Student: How can a nanobody hold a site that mixes greasy helical surface, charged side chains and an extended N-terminal tail? The target is AlpA, a phage transcriptional regulator from Ralstonia solanacearum.

Target sequence: MADRTVVTMLKRPEVAKRSARGQSTIHADIARGLFVRPVKVGAKSSAWPDFEVDAIINARIAGKTDDEIRVLVAKLEAARAKAA

Starting nanobody: QVQLVESGGGLVQAGGSLRLSCAASGFTSDIILTWWYRQAPGKEREWVAAIFSDGGFTWYADSVKGRFTISRDNAKNTVYLQMNSLKPEDTAVYYCNVIEVDSSGRFYSYWGQGTQVTVSA

Predicted starting complex, target first:
């Protein structure tokens, strides 16, 4: 039996901390297709799945180009839509 | 019931090769992403490689780039880590981690129990 956990949902301050980026940089990256949009987790709140944040950070550490990051972002967001 | 079984570890001399497998079974929803991590005694767990379920995007930690290759066999629902040019510092327990999304859009993370890789000088 595999160990199972619910994926941790991160609020904007935690995303900024993990990525070493300010909030304005996160917003700009989203507009440029270089970061995923947050997911609605309640009527007034949004958050990011932790694995998506880590995937993008690790891709940058791995030396992926901006165009490759845009492909990754699109794939991550598309995976959300398949569940709906 | 859901199972993740890592296999293919063992003892190998430096410069050698191993292929690890992460076999997934019992999933009723979509697997979207598989990670490999490793943890050496007394060290924190470290990310190694990742692959999307469609095989279309792969990425690697700098410490293994050019030596390790992640791949998947969709027919067997199995992800592989081909490890070449092994070094003693690659000695660790290797874990696979799978991300699943269910029909309601909820994400789950699954860990296997790990497979030991030991690289002797």
């Amino acid at each position: 039996m595999a160990d199972r956990t619910v994926v941790t949902m991160l609020k904007r301050p935690e995303v900024a901390k993990r990525s070493a980026r300010g909030q304005s940089t996160i917003h700009a990256d989203i507009a440029r297709g270089l970061f995923v949009r947050p997911v609605k987790v309640g009527a007034k709140s949004s958050a990011w799945p932790d694995f998506e944040v880590d995937a993008i950070i690790n891709a940058r550490i791995a030396g992926k180009t901006d165009d490759e990051i845009r492909v990754l972002v699109a794939k991550l967001e598309a995976a959300r839509a398949k569940a709906a | 019931q859901v199972q993740l079984v890592e296999s293919g570890g063992g003892l190998v001399q430096a410069g050698g090769s191993l292929r690890l497998s992460c076999a997934a079974s019992g999933f009723t929803s979509d697997i979207i992403l598989t990670w490999w991590y490793r943890q050496a005694p007394g060290k924190e767990r470290e990310w190694v490689a990742a692959i999307f379920s469609d095989g279309g995007f792969t990425w690697y930690a700098d410490s293994v780039k050019g030596r390790f290759t992640i791949s998947r066999d969709n027919a067997k629902n199995t992800v592989y880590l081909q490890m070449n040019s092994l070094k003693p510092e690659d000695t660790a327990v290797y874990y696979c981690n799978v991300i699943e999304v269910d029909s309601s859009g909820r994400f789950y993370s699954y860990w296997g129990q790990g497979t030991q890789v030991t690289v002797s000088a």

Tutor: It has to cover nonpolar patches while accommodating charges and exposed backbone. Every structure and outcome here is a model prediction, not an experimental finding. Numbering runs sequentially along each chain, without an antibody scheme.

Student: The first candidate makes D54S in the binder's CDR2 and Y110R in CDR3. What happens?

Tutor: The pair is predicted to be harmless, leaving the start as the current lead. Ser54 swaps a salt bridge to target Lys75 for a hydrogen bond. Arg110 puts a like charge beside target Arg4, but binder Glu100 gains a salt bridge there, perhaps compensating.

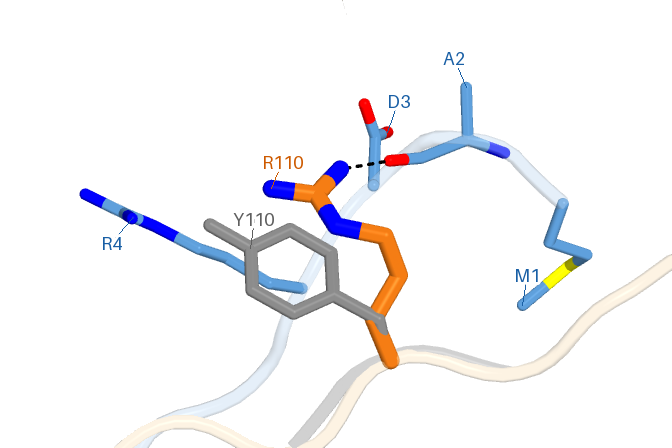
Y110R near target Ala2, Asp3 and Arg4, with the old side chain gray, the new one orange and the target blue. Throughout, dashed lines are the polar contacts of just the one model drawn; the text follows the consensus of the predictions, so the two can differ.

Student: What about L33V in CDR1, with D54N, F107Y and Y110F?

Tutor: These are predicted to be very harmful. The shorter Val33 only grazes target Phe51, and neutral Asn54 loses the Lys75 salt bridge. In CDR3, Tyr107 keeps its backbone bond to target Val7 but loses Arg80, while Phe110 preserves the old contacts. No single edit can be blamed.

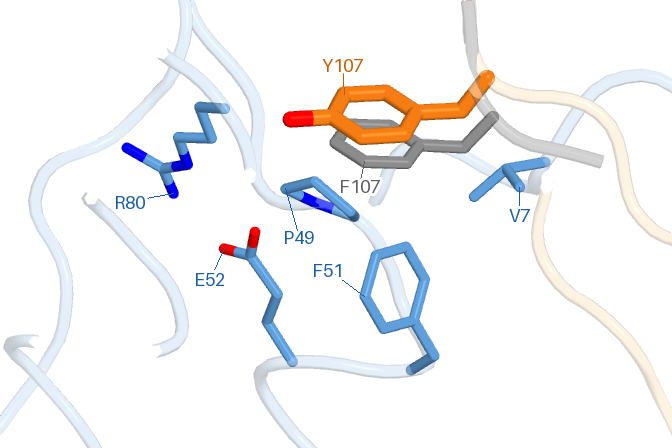
F107Y amid target Val7, Pro49, Phe51 and Arg80.

Student: And L33W, F52N and Y108V?

Tutor: The prediction is harmful. Trp33 reaches more target surface, but CDR2's small, polar Asn52 gives up target Leu72, Lys75 and Leu76. CDR3's Val108 loses target Val6 and the hydrogen bond to Arg4. Those losses may outweigh the gain.

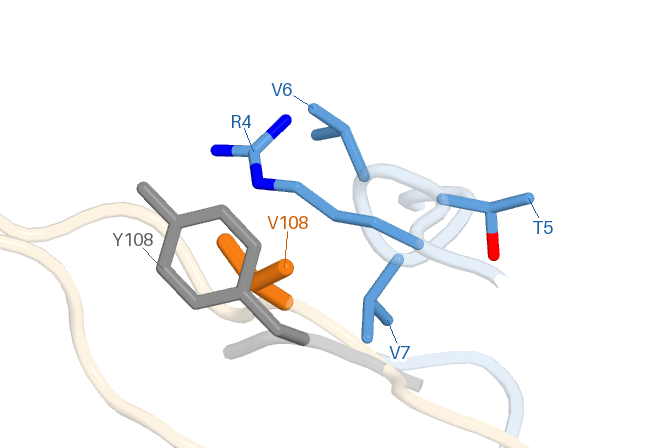
Y108V beside target Arg4, Thr5 and Val6.

Student: How do F52D and Y108W fare?

Tutor: They come out as harmless in the prediction, and the current lead stays. Asp52 trades nonpolar contact for a salt bridge with target Lys75, while Trp108 lies along target Arg4, Thr5 and Val6. A ring at binder position 52 seems replaceable in this combination.

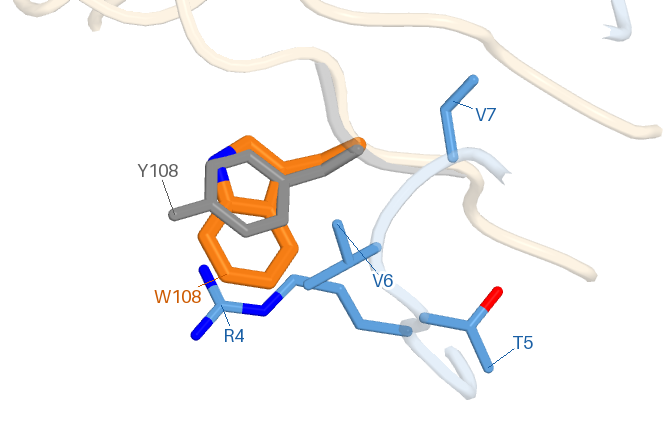
Y108W beside target Arg4, Thr5 and Val6.

Student: What do I99G and F107M do in CDR3?

Tutor: They are predicted to be severely harmful, and no reliable binding arrangement emerges. Binder Ile99 and Phe107 both touch target Phe51 in the current lead. Removing one side chain and replacing the other with a flexible one plausibly dismantles a hydrophobic cluster.

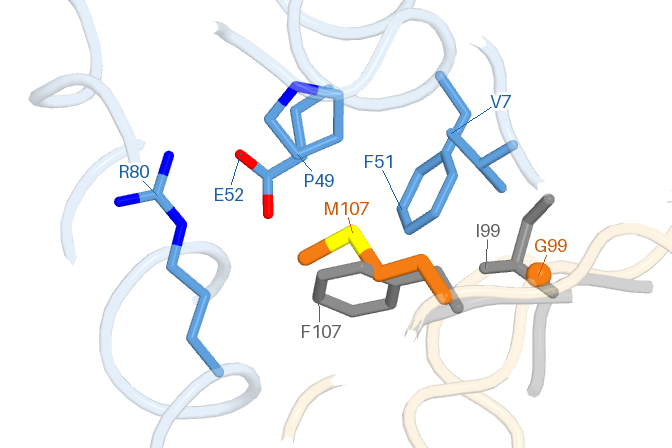
F107M and I99G near target Val7, Pro49 and Phe51.

Student: Suppose CDR2 takes F52L and F57Q, and CDR3 takes D102W and S103T.

Tutor: That candidate is predicted to be harmful. Leu52 retains only target Leu72. Gln57 hydrogen-bonds to the backbone of target Glu68 but surrenders the ring's broad contact, including Val71 and Leu72. Both CDR3 positions remain peripheral, so lost CDR2 packing is the likelier cause.

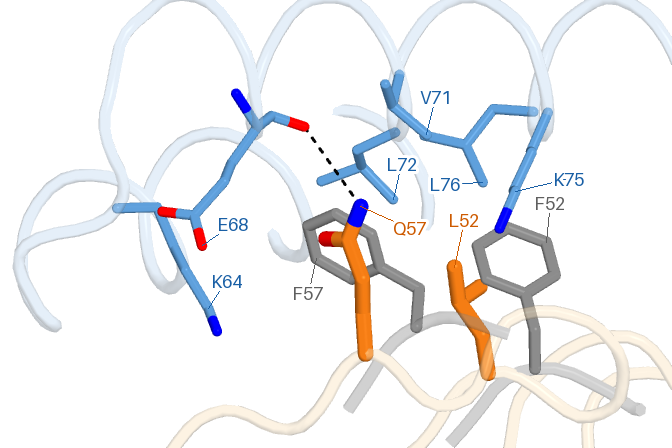
F57Q and F52L facing target Glu68, Val71, Leu72 and Lys75.

Student: What of S29G in CDR1, W59F in CDR2 and I99Y in CDR3?

Tutor: Predicted to be helpful, all three enter the current lead. Tyr99 touches target Val7 as well as Phe51, possibly filling out that cluster. Phe59 still covers target Ala55, Asn58 and Ala59, though it loses Leu72 and the backbone hydrogen bond to Ala55. Binder position 29 makes no lasting contact either way.

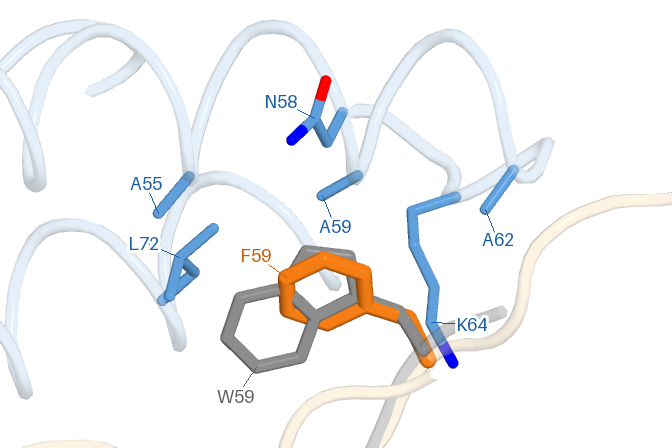
W59F against target Ala55, Asn58 and Ala59.

Student: From there, what about D54G, Y99I, V101R and F107Y?

Tutor: Together they are predicted to be harmful. Gly54 cannot form the salt bridge to target Lys75, Ile99 loses target Val7, and Tyr107 loses target Arg80. CDR3's Arg101 gains a hydrogen bond to that arginine's backbone, apparently too little in return.

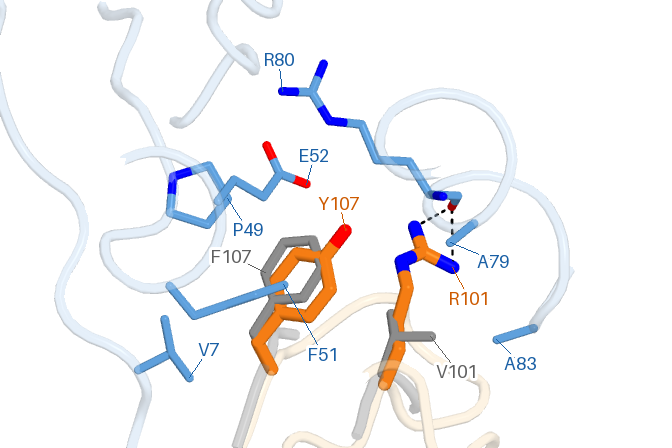
F107Y and V101R near target Val7, Phe51, Arg80 and Ala83.

Student: And S53Y in CDR2 with Y110N?

Tutor: This pair is predicted to be helpful and joins the current lead. Tyr53, like the serine, finds no stable partner, and Asn110 keeps target Arg4 but loses Ala2. Binder Glu100 gains a salt bridge with Arg4, and binder Phe59 reaches target Ala62. The benefit may be indirect, since the edited residues' own contacts don't explain it.

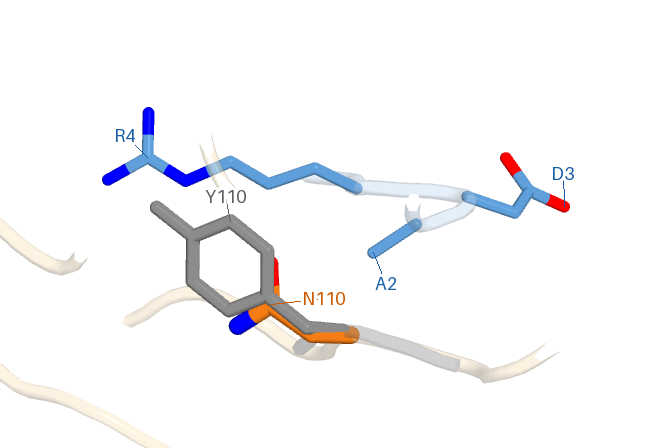
Y110N beside target Ala2, Asp3 and Arg4.

Student: What follows from W35M in CDR1, with D54W, E100Q and Y108Q?

Tutor: A very harmful result is predicted, with no dependable model of the complex. The edits remove binder salt bridges to target Lys75 and Arg4, along with rings resting on target Ala55, Asn58 and Val6. The individual costs cannot be separated.

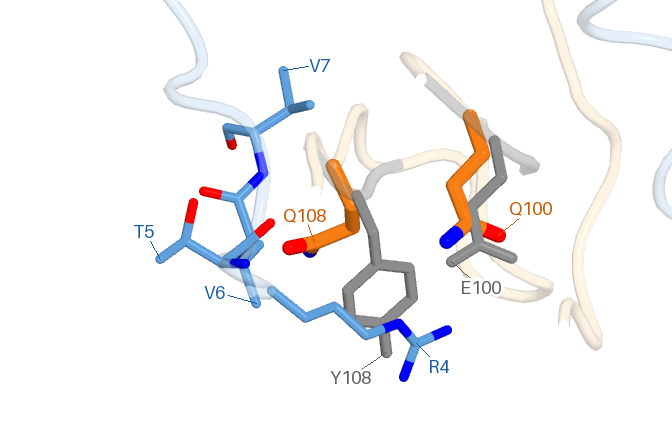
Y108Q and E100Q, laid onto the earlier design's pose, near target Arg4 and Val6.

Student: How about Y99F with E100Q?

Tutor: That, too, is predicted to be strongly harmful. Phe99 keeps target Phe51 but loses Val7, and neutral Gln100 gives up the salt bridge to target Arg4. Binder Val2 also loses its backbone bond to target Ala2, suggesting a looser hold on the tail.

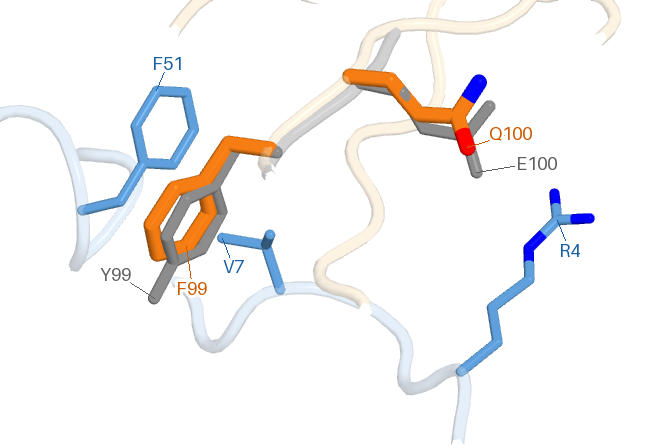
Y99F and E100Q near target Arg4, Val7 and Phe51.

Student: And Y99F with I31S in CDR1 and S104N in CDR3?

Tutor: These are predicted to be harmful. Phe99 retains target Val7 and Phe51 this time, binder positions 31 and 104 stay marginal, and binder Phe59 loses target Ala62. The contacts explain little. Both Y99F candidates suffer, hinting that the hydroxyl matters, but neither isolates it.

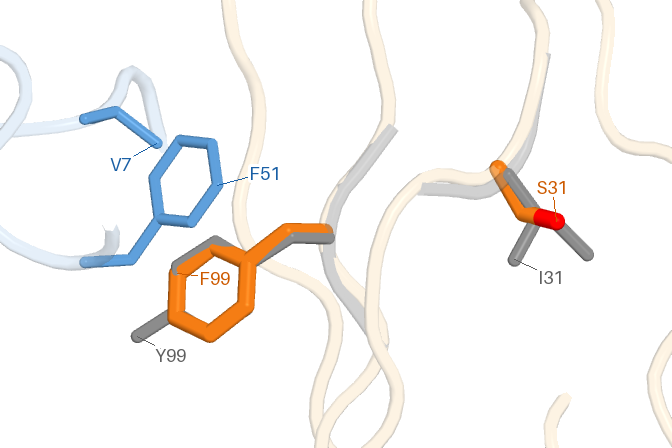
Y99F and I31S, with target Val7 and Phe51.

Student: What happens with F52L and G56V in CDR2, plus S109Y and N110Y in CDR3?

Tutor: The set is predicted to be helpful and becomes the current lead. Tyr109 keeps the serine's backbone bond to target Thr5 and adds packing along Thr5, Val6 and Val7. Tyr110 extends from target Arg4 to Ala2 and Asp3. Leu52 exchanges target Leu76 for Leu72, Val56 has no firm contact, and binder Tyr53 now bonds to the backbone of target Lys75. Broader coverage of the tail is a plausible contributor.

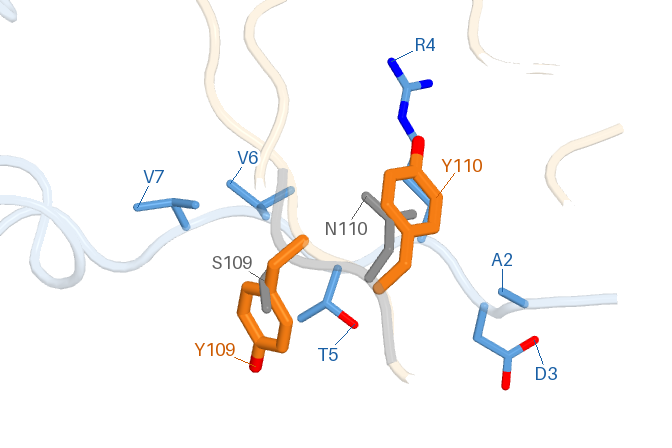
S109Y and N110Y along target Ala2 through Val7.

Student: What about L52F, F59W, Y99I and V101R?

Tutor: The predicted effect is very harmful. Phe52 loses target Leu72, and Ile99 loses target Val7. Trp59 recovers its backbone bond to target Ala55, and Arg101 bonds to the backbone of target Arg80, so added hydrogen bonds do not ensure a better prediction.

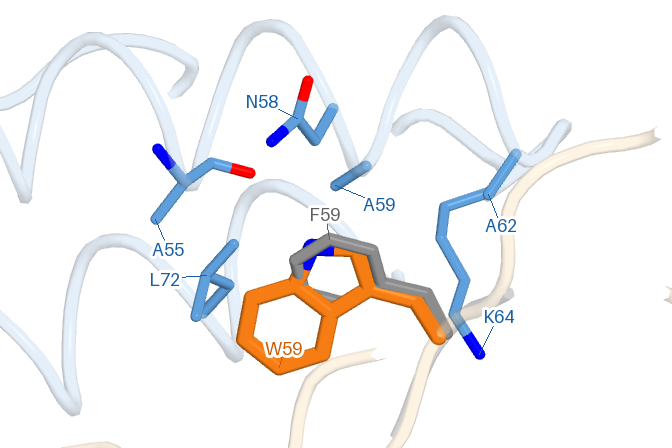
F59W against target Ala55, Asn58, Ala59 and Leu72.

Student: And W35L, F59V and Y108E?

Tutor: They are predicted to be highly harmful. Leu35 falls away from target Ala55 and Asn58, and Val59 retains only target Ala59. Glu108 forms a salt bridge with target Arg4 but abandons Thr5 and Val6. These smaller side chains probably cover too little of the surface.

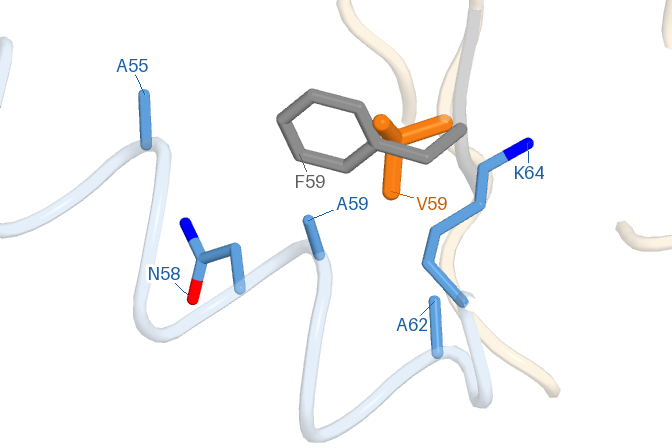
F59V facing target Ala55, Asn58, Ala59 and Ala62.

Student: What do F59W and Y99I do by themselves?

Tutor: They are predicted to be harmful. Trp59 gains target Leu72 and the Ala55 bond but loses Ala62, while Ile99 loses target Val7. Binder Tyr108 and Tyr109 also shed tail contacts. The drop is smaller than with L52F and V101R included, suggesting that those two together add a cost.

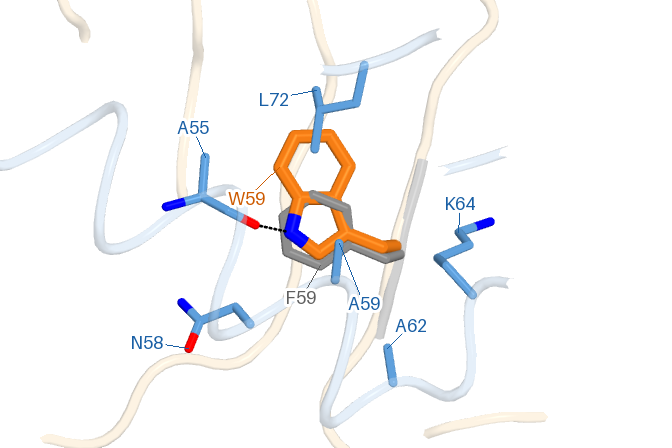
F59W near target Ala55, Asn58, Ala62 and Leu72.

Student: Which design comes out best overall?

Tutor: The one carrying S29G, F52L, S53Y, G56V, W59F, I99Y and S109Y, with binder position 110 back at tyrosine. It is predicted to be far better than the start, and its interface is modelled with confidence.

Final nanobody: QVQLVESGGGLVQAGGSLRLSCAASGFTGDIILTWWYRQAPGKEREWVAAILYDGVFTFYADSVKGRFTISRDNAKNTVYLQMNSLKPEDTAVYYCNVYEVDSSGRFYYYWGQGTQVTVSA

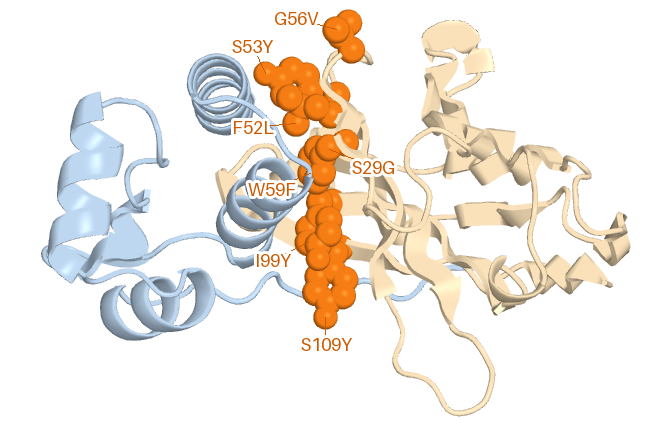
The final complex, with the target pale blue, the binder pale orange and side chains that differ from the start as orange spheres.

Student: So what does this target want from a binder?

Tutor: The predictions favor aromatic residues, binder Tyr99 and Phe107, against target Val7 and Phe51. Along the target's tail, they favor backbone pairing through binder positions 107 and 109, with rings at 108 and 109. Position 110 tolerates more variety.

On the helices, they favor binder Trp35 and Phe59 over target Ala55 and Asn58, and binder Phe57 near target Glu68 and Leu72. Binder Leu52, Tyr53 and Asp54 meet target Lys75 with packing, a backbone hydrogen bond and a complementary charge, although serine at 54 is tolerated in one combination.

They disfavor shrinking the rings at binder positions 35, 57, 59 and 107, replacing Tyr99 with isoleucine or phenylalanine, and neutralizing Glu100, although its salt bridge is absent from the final model. Because every candidate combines edits, these preferences remain inferences.